Researcher: The target is an ASCH domain-containing protein from Edwardsiella: MAHTLIFSEALKTAILDGCKTVTRRPIKSACTRSVIKSDQWYWETAFKTMTTLPLPERDCELVIAANTPVLIKASQAFMISRCPHGNAGDLIELATRRADQSVTPFARAELKAIAIELLHDITDHAAIAEGMPPDTPREHFRCIWDGFYHYTPYSWRWNPAVWVLQFAPTEILAEAHR

The starting minibinder has 73 residues: GELGIEVILIGVPPAVVASMAESLRKRPEVKSVRVFRENGNDVIYIEFESDVSLNEGVDIAIEAYRKAERDNQ

This is the structural model for those sequences.
Amino acid sequence: MAHTLIFSEALKTAILDGCKTVTRRPIKSACTRSVIKSDQWYWETAFKTMTTLPLPERDCELVIAANTPVLIKASQAFMISRCPHGNAGDLIELATRRADQSVTPFARAELKAIAIELLHDITDHAAIAEGMPPDTPREHFRCIWDGFYHYTPYSWRWNPAVWVLQFAPTEILAEAHR
Amino acid sequence: GELGIEVILIGVPPAVVASMAESLRKRPEVKSVRVFRENGNDVIYIEFESDVSLNEGVDIAIEAYRKAERDNQ
């Protein structure tokens, strides 16, 4: 059973040209989302109170709260093991979605690595690896991101946590040339 | 491996913490439950079976808290 990642036609082209080797996807939580900053992170939960808690600085800090006196921390190991896009080493499918909602695979790839980052921590080098032009790569990436996620909880302005999925194509499928 | 979440209970009565942990231990989705104190708070560490998604695990934890709260009013 293979997981499928959907790309725009432009990003498909970047993948086939060898320019795009990583893709970011938002981490979607069930009931609340929290914006977490290091040792001075503010709660931004469903109840929208600004509360500073003495949180650990560790890399397991995706905090999920549900309008209760309950603070939930998911370790990075747990988060990565539950990535909806697969596990490192998996063979995955790269595809486009057509206007009629049909999915057209164009390649198979190995999912090389999974990491968790805050969206705004993307570097210029990483934005180029996302397939962005090198002249202002983070700004290009921001525009592309909000083209998909504007007016959602995952828009650029919210600095959401993201899966960082590094992949390498292993097989180009016949439909890729259309 | 240790694939779980930490549930930090801020200002929650010990009876509610114990009730929550007991309830969680009965769930088929839950492999283990550990209760300890950290930074002045009770913490429940929940390890889930491998087929439990992140969102499912969070929902289970929150429901267990809400049930424990109701049961200890």

Where do they meet?

Modeller: The binder's first strand pairs with a target strand around Leu71 and Lys73. Its second helix and nearby loops reach target Phe78, Met79 and Arg82, and the target loop around Ala30. All structures and binding outcomes here are computed, and none is measured.

Researcher: Binder Ile8 pairs its backbone with target Leu71 and rests against Leu71 and Lys73. What does Ile8Ser do?

Modeller: The variant is predicted to bind more weakly. It has no reliable pose, but serine probably gives up both nonpolar contact and isoleucine's preference for strands.

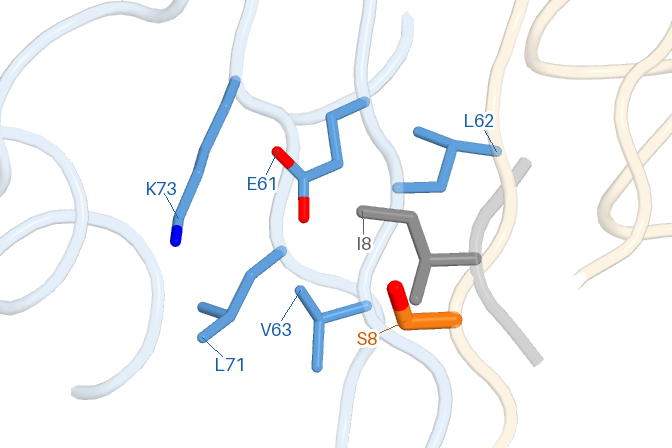
Ile8Ser, with the old side chain gray, the new one orange, and target residues, including Leu71 and Lys73, blue. Only one of the repeated predictions is pictured each time, with dashes for its possible hydrogen bonds; a bond that most other predictions lack is treated as absent in the text.

Researcher: Next door, Leu9 only grazes target Pro69 and Val70. What about Leu9Trp?

Modeller: It comes out behind in the prediction. No dependable pose emerges, though the bulky ring may be hard to accommodate.

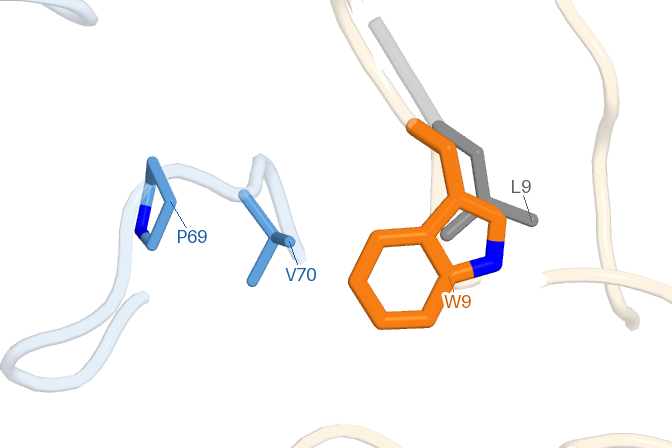
Leu9Trp beside target Pro69 and Val70.

Researcher: Ile5, on the same strand, lies against target Ile72, Ala74 and Phe78. And Ile5Asn?

Modeller: It is expected to be a far weaker binder. Its placement is uncertain, but a polar amide likely suits that hydrophobic patch poorly.

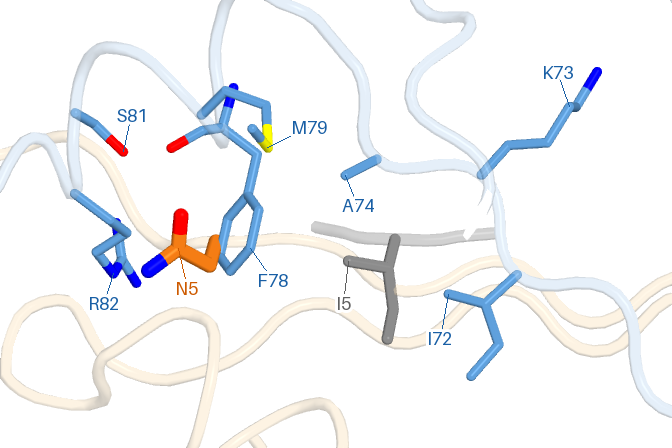
Ile5Asn laid onto the earlier pose, near target Ile72, Ala74 and Phe78.

Researcher: Leu3, in a loop, touches target Phe78. How does Leu3Glu fare?

Modeller: It is predicted to bind more tightly and becomes the working design. Glutamate keeps the Phe78 contact and adds a hydrogen bond to target Ser75. That may outweigh two losses: binder Ile5's contact with target Ala74, and binder Arg66's hydrogen bond to the backbone of target Ala66.

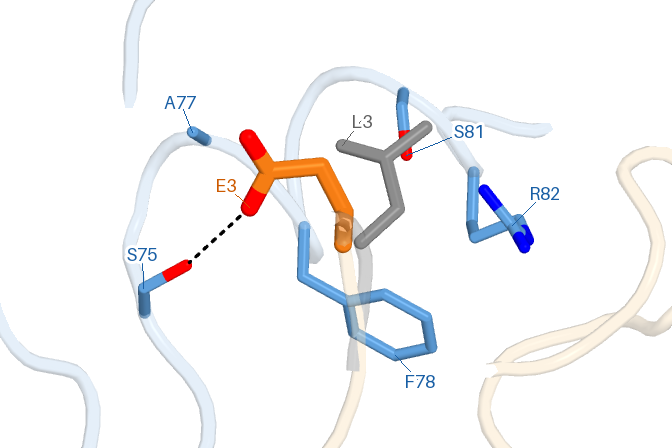
Leu3Glu with target Ser75 and Phe78.

Researcher: What about Ser50Glu, where the loop serine just brushes target Arg82?

Modeller: The prediction hardly moves, so serine stays. Glutamate also only skims Arg82, forming no salt bridge despite the opposite charges.

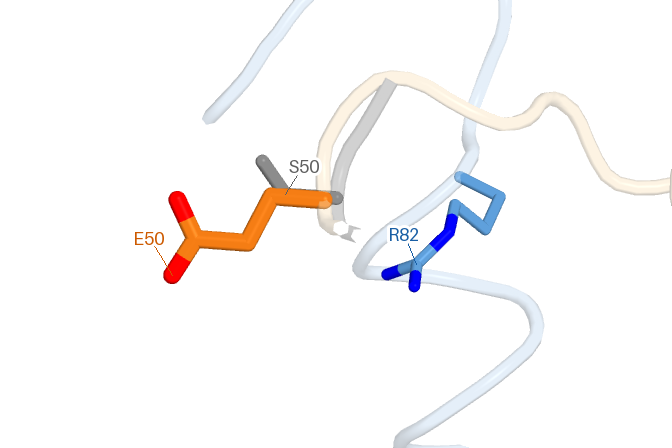
Ser50Glu near target Arg82.

Researcher: Glu6 pairs backbone to backbone with target Lys73. What happens with Glu6Arg?

Modeller: Predicted binding is much weaker, with no trustworthy pose. A positive charge beside Lys73 may cause repulsion and upset the strand pairing.

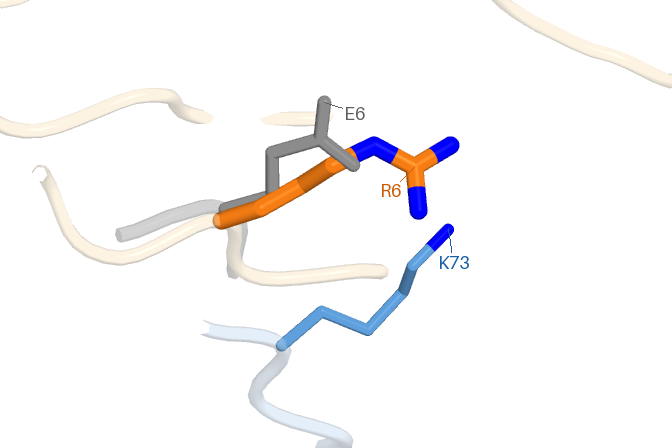
Glu6Arg laid onto the earlier pose, beside target Lys73.

Researcher: Loop residue Glu49 hydrogen-bonds through its backbone to target Arg82. And Glu49Asp?

Modeller: It comes out about level in the prediction and is not kept. The bond persists, presumably because it doesn't depend on side-chain length.

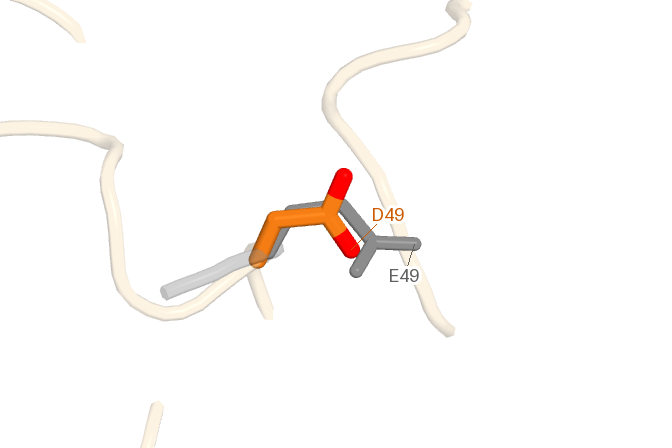
Glu49Asp, with the old binder laid onto the new pose.

Researcher: Back at Ile8, against target Leu71 and Lys73, what does Ile8Tyr do?

Modeller: Expected binding is about the same, so isoleucine remains. Tyrosine preserves the backbone pairing and both contacts, suggesting that another large, strand-friendly residue can serve here.

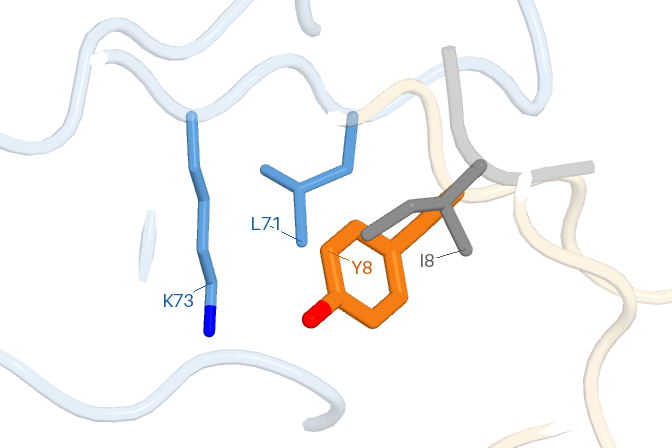
Ile8Tyr with target Leu71 and Lys73.

Researcher: Leu54, in the second helix, contacts target Phe78 and Met79. What about Leu54Phe?

Modeller: This variant is predicted to bind far more tightly and becomes the working design. Phenylalanine keeps those contacts, reaches target Ile27, Ala74, Arg82 and Trp163, and forms a backbone hydrogen bond with Arg82. The ring seems to fill a largely hydrophobic pocket and settle its neighbours: binder Phe48 gains a backbone hydrogen bond to Arg82, while binder Ser53 and Asn55 meet target Pro84 and Lys28, respectively.

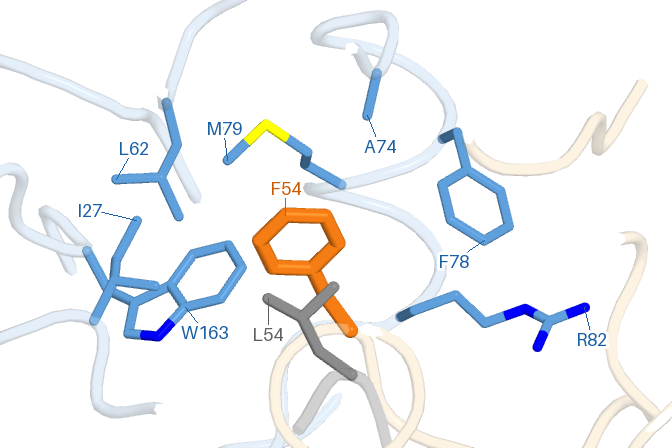
Leu54Phe among target Ile27, Phe78, Met79, Arg82 and Trp163.

Researcher: Further along that helix, Tyr65 sits against target Thr68, Pro69 and Val70. How does Tyr65Phe compare?

Modeller: It comes out ahead in the prediction and is carried forward. The ring stays on Pro69 and Val70 but leaves Thr68. That nonpolar surface may prefer a ring without a hydroxyl, though the contacts alone don't explain the gain.

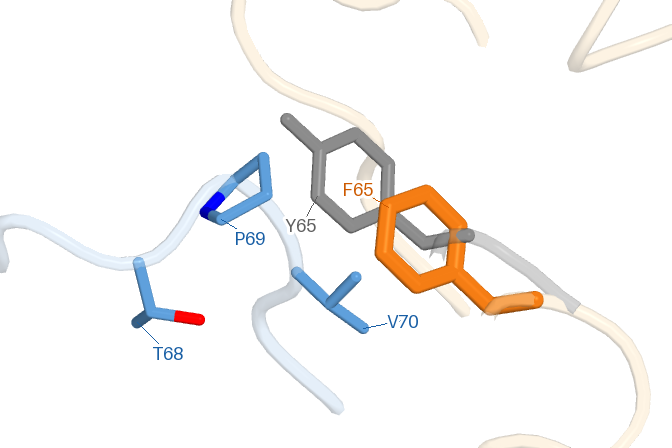
Tyr65Phe beside target Thr68, Pro69 and Val70.

Researcher: Phe54 now also touches target Trp43 in its pocket. What does Phe54Val do?

Modeller: It falls far behind in the prediction. Valine reaches only target Phe78, Met79 and Arg82, and the contacts gained by binder Phe48, Ser53 and Asn55 disappear. Like leucine, it is probably too small to fill the pocket.

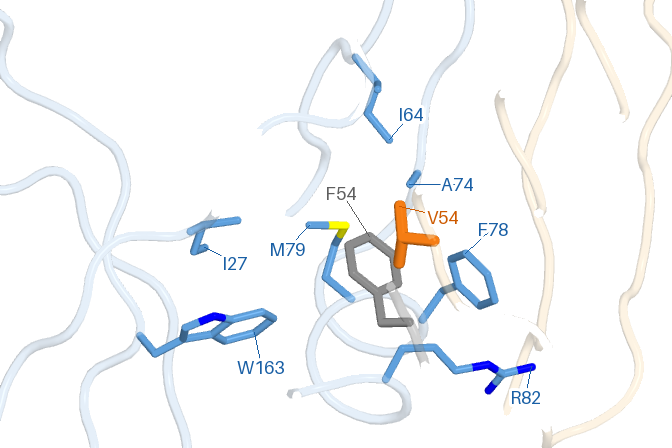
Phe54Val among target Ile27, Phe78, Met79 and Trp163.

Researcher: Asp59, on the same helix, hydrogen-bonds to the backbone of target Ala30. And Asp59Leu?

Modeller: A much weaker binder is expected. Leucine's side chain cannot make that bond and scarcely reaches Ala30. Binder Ser53, Phe54 and Val58 also lose contacts, suggesting that aspartate holds the helix in place. A new salt bridge between binder Glu6 and target Lys73 doesn't compensate.

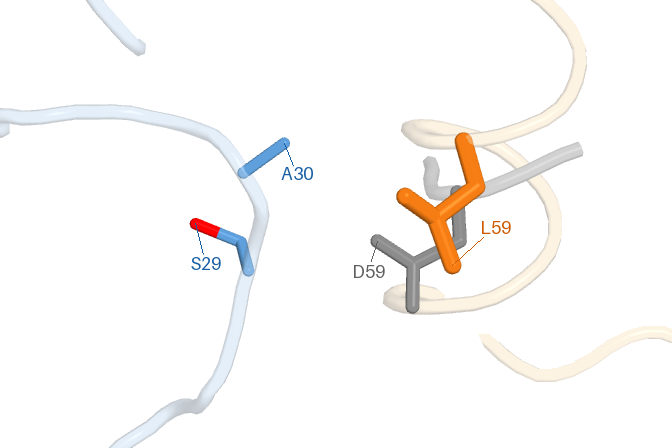
Asp59Leu near target Ser29 and Ala30.

Researcher: Strand residue Val7 lightly touches target Val70, Leu71 and Ile72. What about Val7Met?

Modeller: It is predicted to bind more weakly. Methionine makes the same faint contacts, so they offer no explanation; valine's branched side chain may support the strand better.

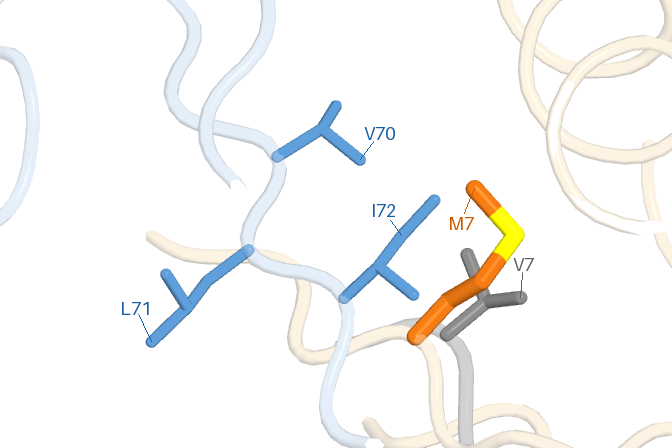
Val7Met alongside target Val70, Leu71 and Ile72.

Researcher: Loop residue Asn39 has no consistent contact with the target. What does Asn39Asp do?

Modeller: The prediction is essentially unchanged, and asparagine stays. Aspartate makes no lasting contact either, which probably explains why its charge matters little.

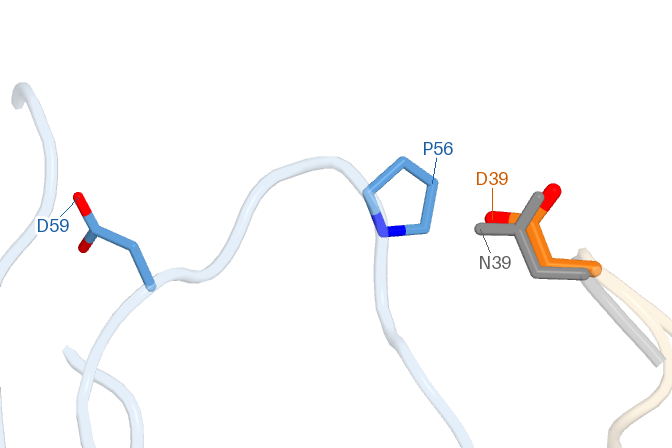
Asn39Asp with target Pro56 and Asp59.

Researcher: Asn55, in the second helix, hydrogen-bonds to target Lys28's backbone and touches Lys28 and Pro84. How does Asn55Tyr fare?

Modeller: It is expected to bind far more weakly. Tyrosine touches both residues but loses the hydrogen bond. Its bulk may displace the helix: binder Val58 leaves target Ser29 and Cys31, and binder Asp59 loses its bond to Ala30, although binder Phe65 gains contact with target Thr68.

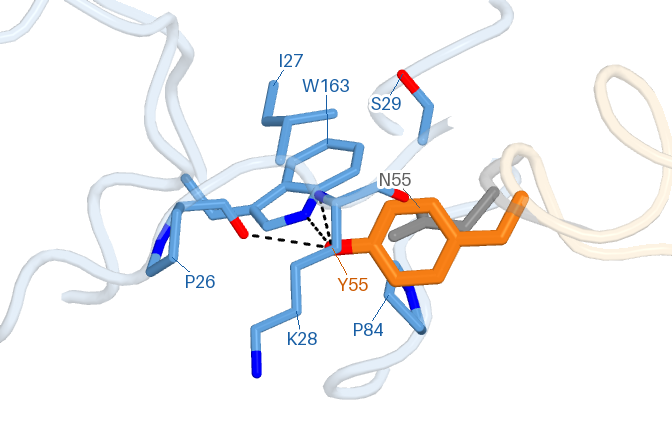
Asn55Tyr near target Lys28, Ser29 and Pro84.

Researcher: In the working design, Ile8 pairs with and rests against target Leu71. And Ile8Met?

Modeller: The prediction puts it behind. Both Leu71 interactions survive, while binder Val58 loses contact with target Cys31. Local contacts don't explain the drop, but flexible methionine may brace the strand less well than isoleucine or tyrosine.

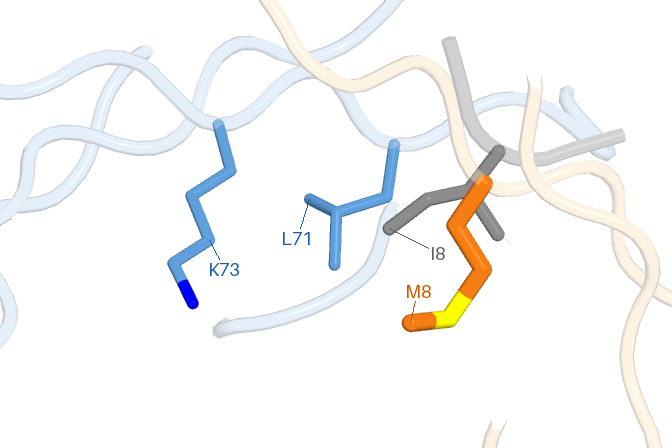
Ile8Met beside target Leu71 and Lys73.

Researcher: Glu49 still bonds through its backbone to target Arg82. What does Glu49Asp do in this working design?

Modeller: Predicted binding is again about level, so glutamate stays. Aspartate keeps the bond, as seems reasonable for a backbone interaction.

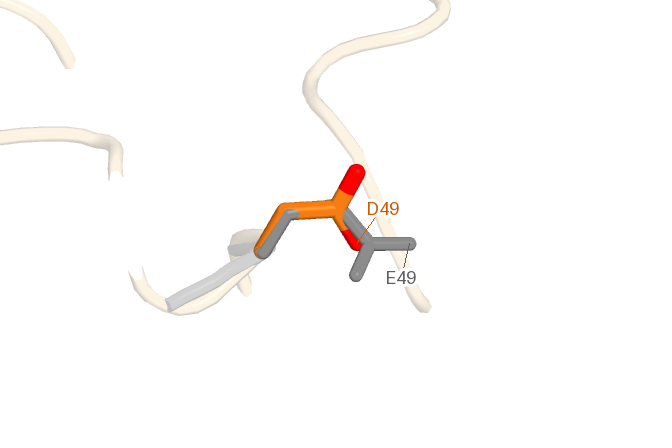
Glu49Asp in close-up, with no target residue near enough to be drawn.

Researcher: Which design is best overall?

Modeller: The one carrying Leu3Glu, Leu54Phe and Tyr65Phe, predicted to bind far more tightly than the start, with a confidently modelled interface: GEEGIEVILIGVPPAVVASMAESLRKRPEVKSVRVFRENGNDVIYIEFESDVSFNEGVDIAIEAFRKAERDNQ

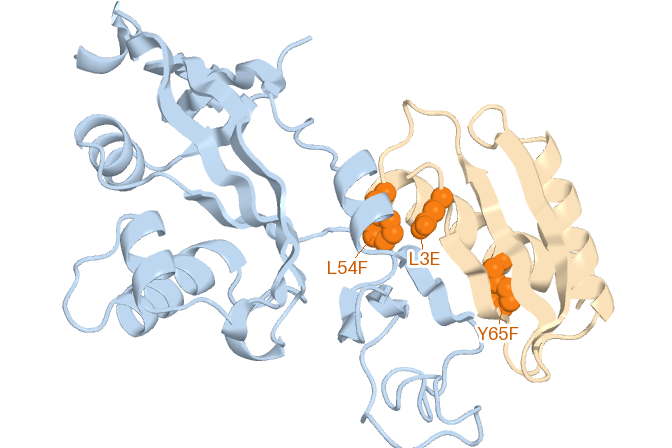
The final complex, with the target pale blue, the binder pale orange, and side chains that differ from the start as orange spheres.

Researcher: What does this target want from a binder?

Modeller: The predictions favor a strand paired with the target's backbone at Pro69, Leu71 and Lys73. Along the binder's strand, they prefer hydrophobic Ile5, glutamate over arginine at 6, valine at 7, isoleucine or tyrosine at 8, and leucine over tryptophan at 9.

On the binder's helix, they favor Phe54 filling the pocket around target Phe78, Met79 and Trp163, and Phe65 against target Pro69 and Val70, with binder Val58 and Ile62 packing between them. Short polar side chains at 55 and 59 supply hydrogen bonds to the target loop's backbone.

In the binder's loops, glutamate is favored over leucine at 3, although it is not among the final interface contacts, and the edits at 39, 49 and 50 matter little. The predictions argue against shrinking residue 54, putting small polar residues at 5 or 8 or methionine at 7 or 8, and trading the hydrogen bonds at 55 and 59 for bulk.